The starting design is a 94-residue minibinder, and its target is a DUF3347 domain-containing protein from Bacteroidota.

Target: MKKTLLFAAAMLLGSVAFAQNTDVLVKNYISVKNALVLSDDKAVAQAATVLQKSIADDKELAKNTALTKAVNKMTDAKNLEKQRASFYEVSTLIWKLVKDADKVSQPVYYQYCPMADGYWMSTEKNIENPYYGASMLKCGRVVETKE

Starting design: DEEEEEELRKIFEAAMMFAKAMKRQKPKMSREEQEEIVRQFIESQMEEAERRGLLSRRVRRVLRRIRRLLLRAVREDEDPEELVRRLRRRVLGR

Backbone model:
Amino acid sequence: MKKTLLFAAAMLLGSVAFAQNTDVLVKNYISVKNALVLSDDKAVAQAATVLQKSIADDKELAKNTALTKAVNKMTDAKNLEKQRASFYEVSTLIWKLVKDADKVSQPVYYQYCPMADGYWMSTEKNIENPYYGASMLKCGRVVETKE
Amino acid sequence: DEEEEEELRKIFEAAMMFAKAMKRQKPKMSREEQEEIVRQFIESQMEEAERRGLLSRRVRRVLRRIRRLLLRAVREDEDPEELVRRLRRRVLGR
């Protein structure tokens, strides 16, 4: 009974912490996406730095070497084109984490634009394309949903 | 006027970029997907011009002509860049 209680409590605490980490990760990712939608390379750099710091400050996320490297590449990008190229890899790596999460606080929509051949996430079903911004704002479709 | 001419220049710049991307990505899309993306592109351009207060009768007409040419390029397997470039010359002189 004591061992079963401790095991159950540890699982509950781990689940809550993982859900909170995922929600913060998605929130900071969405800030980058929204800056890309606006084609604002300075806002992208600022949002990417916040995302980078939140990953580095999280004990579990900091262990994800691939995600850390992808986000570092995005923060080092010197223009919007390179920011968008790096954003693709960041998107696929974070989506993998979102899919594996037990729970998210709100639906996360995985979206795809064949013109960009690129994926991204949004917390809204409506399409605001981060690879093209205003040029093709509505290019895309929801291809998977995490609820 | 000068604002309208600048809006048309931005529209043709976007249309040329779209046409180039369309050619590059064509093997990854069905005809139906290509037609839908053309419609979405034109809708986006109309919304942006409207947001800027520049969706005049002339701008709307040019966007409809670009839509027609891009849809024709999909349906007739024509070069969308050349069709848009030709229209740009007629509308802007270069």
């Amino acid at each position: 009974m004591k061992k079963t209680l401790l095991f159950a409590a540890a699982m509950l605490l781990g689940s809550v912490a993982f859900a909170q980490n995922t929600d913060v990760l998605v929130k900071n990712y969405i800030s980058v996406k929204n800056a890309l939608v606006l084609s604002d390379d300075k806002a992208v750099a600022q949002a990417a730095t916040v995302l980078q710091k939140s990953i580095a400050d999280d004990k579990e996320l900091a262990k994800n070497t691939a995600l850390t490297k992808a986000v570092n590449k995005m923060t080092d990008a010197k223009n919007l084109e390179k920011q968008r190229a790096s954003f693709y890899e960041v998107s696929t790596l974070i989506w993998k984490l979102v899919k594996d999460a037990d729970k998210v606080s709100q639906p996360v929509y995985y979206q795809y634009c064949p013109m960009a051949d690129g994926y991204w996430m949004s917390t809204e079903k409506n399409i605001e394309n981060p690879y093209y911004g205003a040029s093709m704002l509505k290019c895309g479709r929801v291809v998977e949903t995490k609820e | 006027d000068e604002e309208e001419e600048e809006e048309l220049r931005k529209i043709f710049e976007a249309a040329m970029m779209f046409a180039k991307a369309m050619k590059r990505q064509k093997p990854k899309m069905s005809r139906e997907e290509q037609e839908e993306i053309v419609r979405q592109f034109i809708e986006s351009q109309m919304e942006e011009a409207e947001r800027r207060g520049l969706l005049s009768r002339r701008v709307r007409r040019v966007l409809r002509r670009i839509r027609r040419l891009l849809l024709r390029a999909v349906r007739e397997d024509e070069d969308p860049e050349e069709l848009v470039r030709r229209l740009r010359r007629r509308v802007l002189g270069r």

The binder sets two helices against a site made mostly of target loops. Binder Phe18, Met22 and Gln25 in helix 1, Met29 in the connecting loop and Ile37 in helix 2 surround target Met115, while binder Phe18 and Phe41 lie against target Met136. Toward the edges, binder Lys28 forms a salt bridge with target Asp117, binder Gln40 meets target Lys138, and binder Glu48 rests on target Ala134.

All structures here are computed, and the effect of each change is inferred from how a prediction rates the interface rather than from measurement. Each mutant is made from, and compared with, the template, meaning the best design so far. Changes are always to the binder.

Problem: In helix 1, a mutant changes Phe18 to Tyr, Ala21 to Gly and Lys28 to Glu. What is the predicted effect?

Solution: It is negative, and the template stays. The mutant has no reliable placement on the target, so only the old contacts offer clues. Tyr adds a hydroxyl to a ring that sat against target Met115 and Met136, Gly tends to weaken a helix, and Glu puts a negative charge where Lys28 paired with target Asp117. Any of these could be responsible.

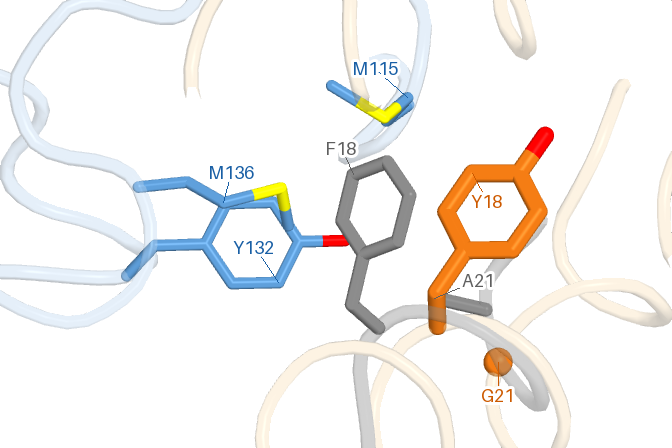
Phe18 to Tyr and Ala21 to Gly beside target Met115, Tyr132 and Met136, with old side chains gray, new ones orange and target residues blue. Dashes in these pictures mark polar contacts in a single prediction; a bond that most other predictions lack is treated as absent in the text.

Problem: What follows from changing Arg24 to Gln in helix 1 and Glu43 to Tyr in helix 2?

Solution: The predicted effect is negative, so neither change is kept. Arg24 had no consistent partner and Glu43 only grazed target Lys138, yet the mutant cannot be docked with confidence. The old contacts do not explain this, although losing an acid near that lysine may contribute.

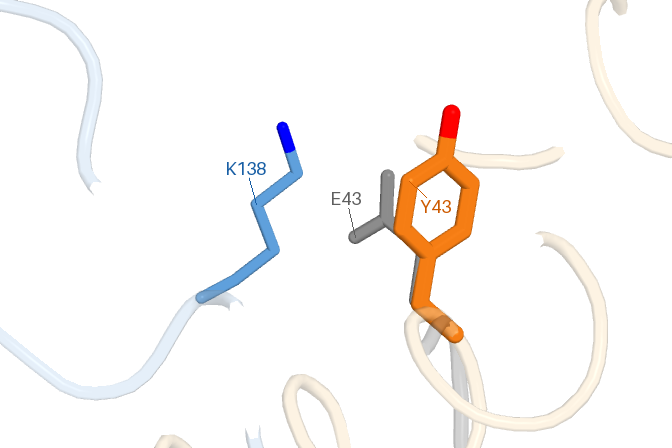
Glu43 to Tyr, shown with target Lys138.

Problem: A mutant combines Ala21 to Tyr in helix 1 with Ile37 to Tyr and Glu43 to Asp in helix 2. How does it fare?

Solution: The template stands, because the predicted effect is negative. No dependable pose emerges. Ile37 lay against target Met115 and Cys139, and Ala21 just reached target Met115 and Tyr132, so large rings at these positions may crowd the site. Asp43 also shortens the acid near target Lys138.

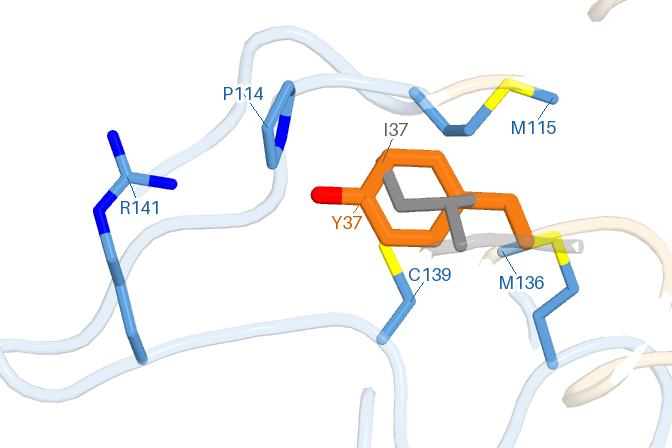
Ile37 to Tyr among target Pro114, Met115, Met136, Cys139 and Arg141.

Problem: Further along helix 2, what comes of Gln45 to His with Glu48 to Gln?

Solution: The predicted effect is strongly positive, and this mutant becomes the template. Gln45 only brushed target Ser135, whereas His45 lies against it and hydrogen bonds to the backbone of target Ala134 and Ser135. Gln48 keeps the contact with target Ala134 and adds a hydrogen bond to its backbone. Loops often leave backbone groups exposed, which plausibly suits both new side chains, though their contributions cannot be separated.

Helix 1 also gains contacts: Ala14 meets target Ser135, Met17 meets target Tyr132, and Arg24 hydrogen bonds to that tyrosine. Binder Met22 loses its contact with target Met115.

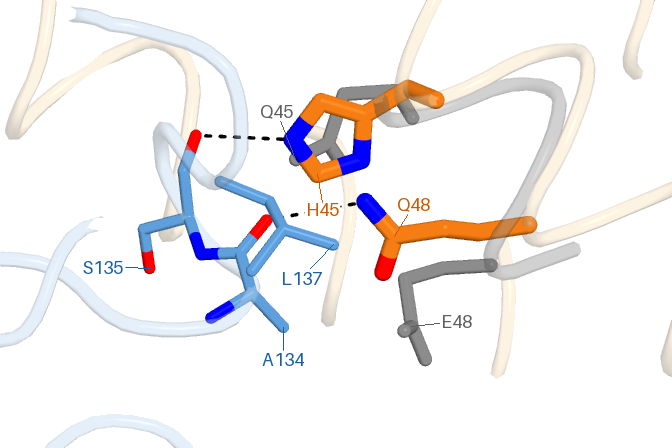
Gln45 to His and Glu48 to Gln near target Ala134, Ser135 and Leu137.

Problem: Consider Lys28 to Arg in helix 1, with Glu33 to Tyr and Gln40 to Gly in helix 2. What happens?

Solution: A large negative effect is predicted, and the mutant is dropped. Arg28 preserves the salt bridge with target Asp117, and Tyr33 rests on target Pro114 and Arg141, where Glu33 only skimmed the arginine. However, Gly40 gives up a faint contact with target Lys138, binder Arg24 loses its bond to target Tyr132, and binder His45 stops packing against target Ser135. Glycine may loosen the helix, and removing an acid beside target Arg141 may also cost something.

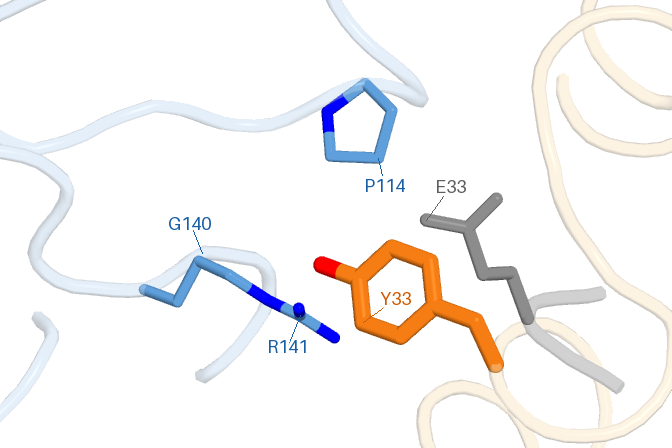
Glu33 to Tyr with target Pro114, Gly140 and Arg141.

Problem: How does the design respond to Arg24 to Trp in helix 1 and His45 to Asn in helix 2?

Solution: The predicted effect is strongly negative, leaving the template in place. The mutant finds no convincing position on the target. Arg24 bonded to target Tyr132, and His45 to the backbone of target Ala134 and Ser135. Bulky Trp and short Asn may be unable to reproduce those bonds.

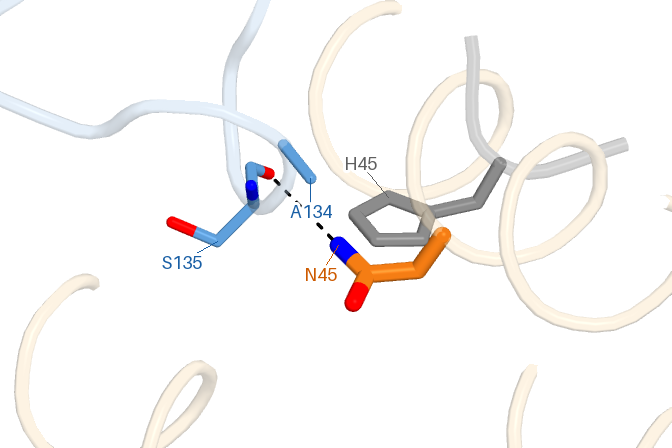
His45 to Asn beside target Ala134 and Ser135.

Problem: Near the end of helix 1, a mutant changes Gln25 to Asn and Pro27 to Ala. Which way does the prediction move?

Solution: The effect is negative, and both changes are discarded. Asn25 lies against target Met115 as Gln25 did and adds a bond to its backbone, while position 27 has no lasting contact either way. Binder Lys28 packs more closely with target Asp117, but binder Arg24 loses its bond to target Tyr132. A shorter side chain at 25, or the missing proline, may shift this end of the helix.

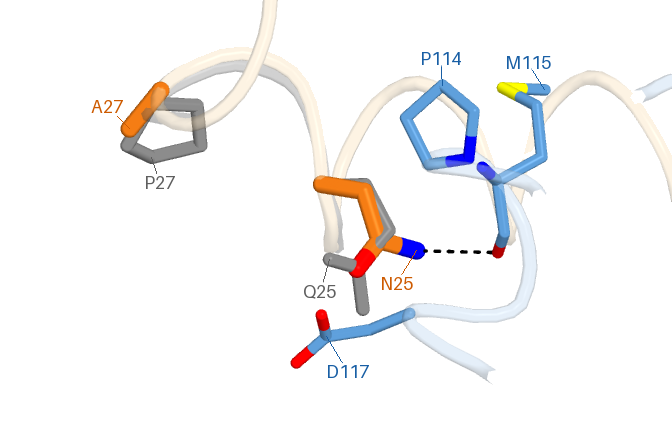
Gln25 to Asn and Pro27 to Ala, with target Pro114, Met115 and Asp117.

Problem: Earlier in helix 1, what is the result of Glu7 to Gln and Met17 to Ile?

Solution: Here the predicted effect is positive, and both changes enter the template. Neither residue at 7 makes steady contact. Met17 touched target Tyr132 and Ser135, whereas Ile17 keeps only the tyrosine in this model, and a salt bridge from binder Glu47 to target Lys138 disappears. The contacts do not account for the gain, though the less flexible Ile may sit well against the aromatic ring.

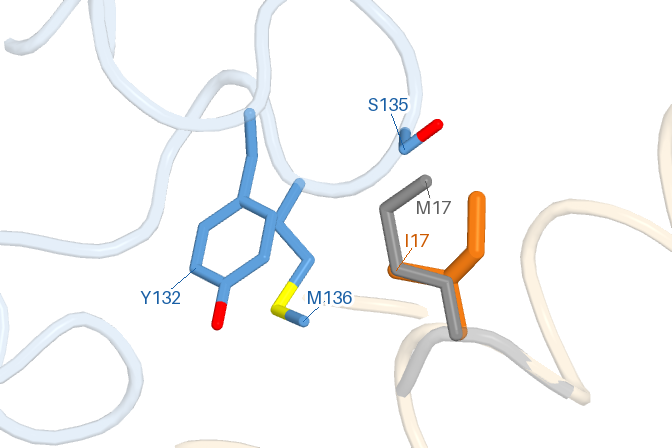
Met17 to Ile near target Tyr132, Ser135 and Met136.

Problem: A mutant joins Gln25 to Asn in helix 1 with Ile37 to Ala and His45 to Gln in helix 2. What is the outcome?

Solution: The predicted effect is negative and large, so the template is retained. Asn25 trades packing against target Met115 for a bond to its backbone, while Ala37 still touches that methionine. Gln45 keeps the backbone bond to target Ser135 without the packing that His supplied. Binder Ala21 shifts from target Met115 to Tyr132, and binder Arg24 loses its bonds to both, although binder Phe41 and Glu47 engage target Met136 and Lys138, respectively. Both Asn25 mutants lose the Arg24 bond to target Tyr132, which casts suspicion on that change without isolating it.

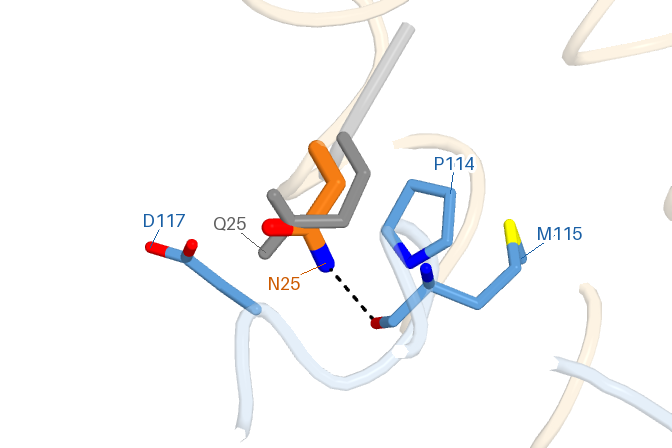
Gln25 to Asn beside target Pro114, Met115 and Asp117.

Problem: What about Phe18 to His and Ala21 to Leu in helix 1, together with Gln48 to His in helix 2?

Solution: This gives a strongly negative predicted effect and is set aside. Its placement is too uncertain to read new contacts. His is more polar than the Phe that lay against target Met115 and Met136, and Leu needs more room than the Ala beside target Met115. The bond from Gln48 to the backbone of target Ala134 may also be disturbed.

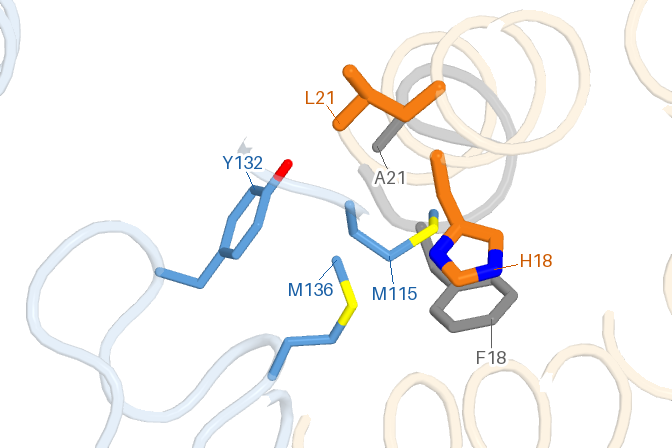
Ala21 to Leu and Phe18 to His with target Met115, Tyr132 and Met136.

Problem: A mutant carries Met22 to Tyr in helix 1, plus Ile37 to Ala and Gln48 to Asp in helix 2. How does it compare?

Solution: The predicted effect is positive, making this the new template. Met22 had regained contact with target Met115, and both Tyr22 and Ala37 continue to touch it. Aromatic rings pair well with methionine, and shrinking 37 may make room for the ring, which could explain why Ala37 is acceptable in this combination. Asp48 gives up the backbone bond to target Ala134, so that bond appears dispensable.

Binder Glu33 now meets target Pro114, and binder Gln40 meets target Lys138. Binder Ala21 moves from target Met115 to Tyr132, and binder Arg24 releases the backbone of target Met115.

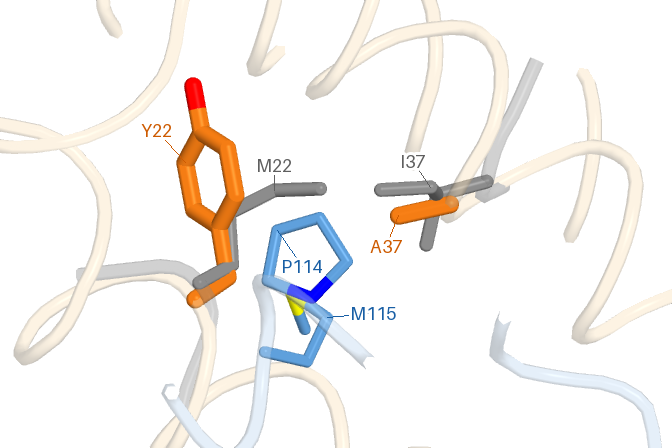
Ile37 to Ala and Met22 to Tyr around target Pro114 and Met115.

Problem: What do Lys23 to Gln and Gln25 to Gly in helix 1, with Val38 to Ile in helix 2, do?

Solution: Their predicted effect is strongly negative, and none is kept. Positions 23 and 38 have no regular target partner before or after. Gln25 bonded to the backbone of target Pro114 and lay against target Met115, but Gly only grazes them. Binder Tyr22 and Ala37 also lose target Met115, and binder Glu33 loses target Pro114, while binder Phe41 gains target Met136. Removing the side chain at 25 is the likeliest cause of this loosening.

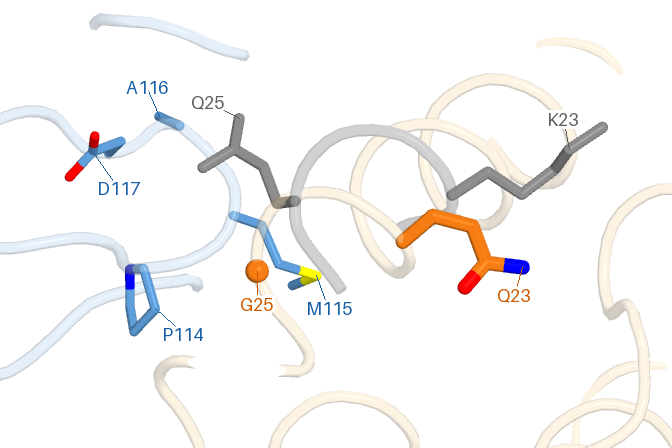
Gln25 to Gly and Lys23 to Gln near target Pro114, Met115, Ala116 and Asp117.

Problem: How does a mutant with Lys10 to Arg in helix 1 and His45 to Gln in helix 2 fare?

Solution: The predicted effect is about neutral, and the template stays. Position 10 remains without a steady partner. Gln45 loses the packing against target Ser135 but retains the bond to its backbone, suggesting that either His or Gln can serve in this setting. Binder Ser44 gains contact with target Met136, while binder Ile17, Ala21 and Glu33 lose target Ser135, Tyr132 and Pro114, respectively.

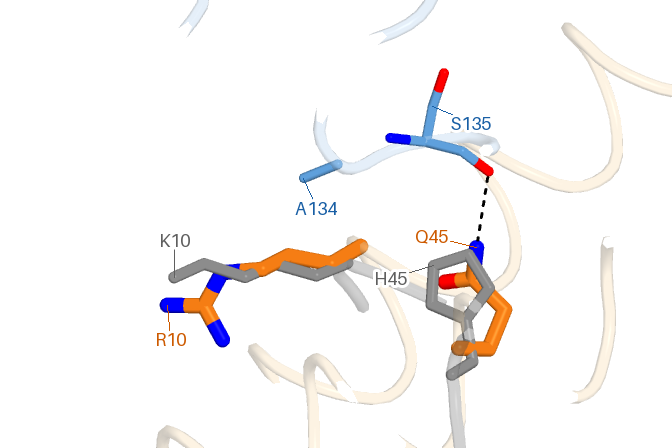
His45 to Gln and Lys10 to Arg, shown with target Ala134 and Ser135.

Problem: What results from Ala14 to Lys in helix 1 and Phe41 to Leu in helix 2?

Solution: The prediction shows a large negative effect, so the mutant is rejected. Lys14 touches target Ser135 as Ala did, and Leu41, like Phe, only skims target Ser135 and Met136. Yet binder His45 loses both its bond and its packing at target Ser135, and binder Ala21 leaves target Tyr132. The long Lys may displace the histidine, or Leu may support the helices less well.

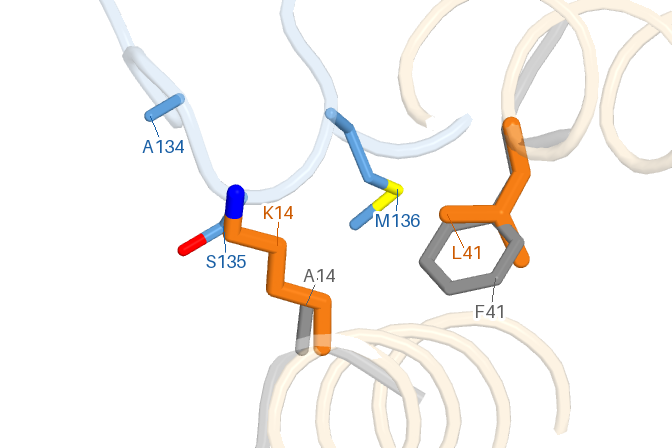
Ala14 to Lys and Phe41 to Leu beside target Ala134, Ser135 and Met136.

Problem: A mutant changes Phe18 to Ser and Gln25 to Ile in helix 1, and Met29 to Gly in the loop. What is predicted?

Solution: The effect is strongly negative, and the template is unchanged. No trustworthy pose is found. All three original residues lay against target Met115, with Phe18 also meeting target Met136 and Met29 meeting target Pro114. Ser and Gly remove much of that nonpolar surface, and Ile cannot make the side-chain hydrogen bond from Gln25 to the backbone of target Pro114.

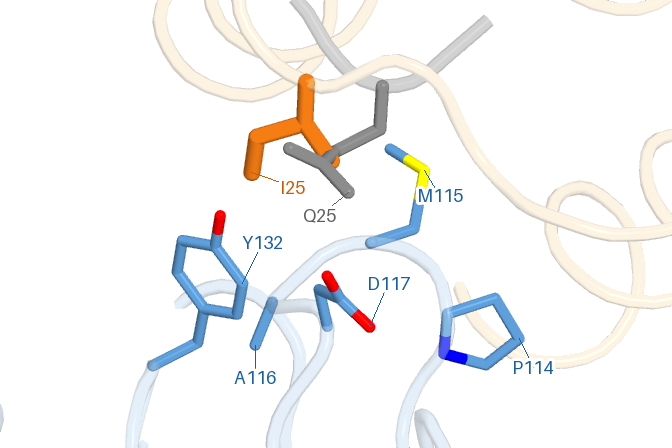
Gln25 to Ile, with the mutant laid onto the template's pose, near target Pro114, Met115, Ala116, Asp117 and Tyr132.

The best design overall is the template formed by Met22 to Tyr, Ile37 to Ala and Gln48 to Asp, which also inherits Gln7, Ile17 and His45. Its modelled interface is confident and rates far above that of the starting design.

Final design: DEEEEEQLRKIFEAAMIFAKAYKRQKPKMSREEQEEAVRQFIESHMEDAERRGLLSRRVRRVLRRIRRLLLRAVREDEDPEELVRRLRRRVLGR

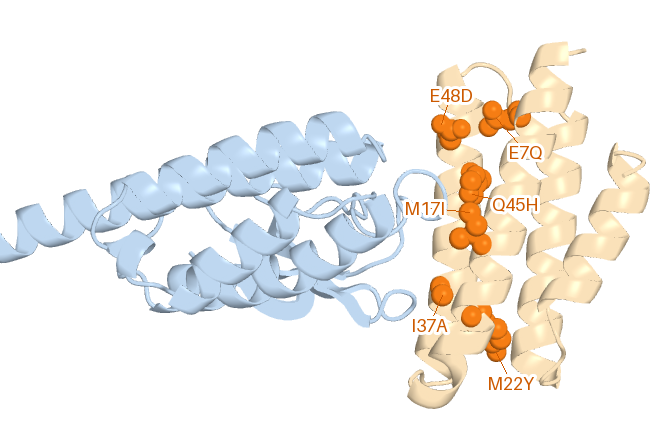
The whole final complex, with the target pale blue, the binder pale orange and side chains that differ from the start as orange spheres.

Every mutant combines changes, so preferences at single positions remain inferences. The predictions favor enclosing target Met115 with largely nonpolar binder side chains: Phe18, which also reaches target Met136, Met29, and an aromatic residue at 22 paired with a small one at 37. Binder Gln25 adds both packing and a bond to the backbone of target Pro114. Target Tyr132 suits a hydrophobic residue at binder 17, Ala at 21 and a hydrogen bond from Arg24.

Along helix 2, the predictions favor polar side chains that reach exposed target backbone: His or Gln at 45 for Ser135, Ser44 for Leu137 and Lys138, and Gln40 for Gly140. Complementary charges line the edge, with binder Lys28 facing target Asp117, binder Glu33 facing target Arg141 and binder Glu47 facing target Lys138. The changes to avoid, judging by the mutants that contain them, are more polar residues at binder 18, extra bulk at 14, 21 or 37, replacement of Arg24 or Gln25, charge reversal at 28, and glycine within the interface.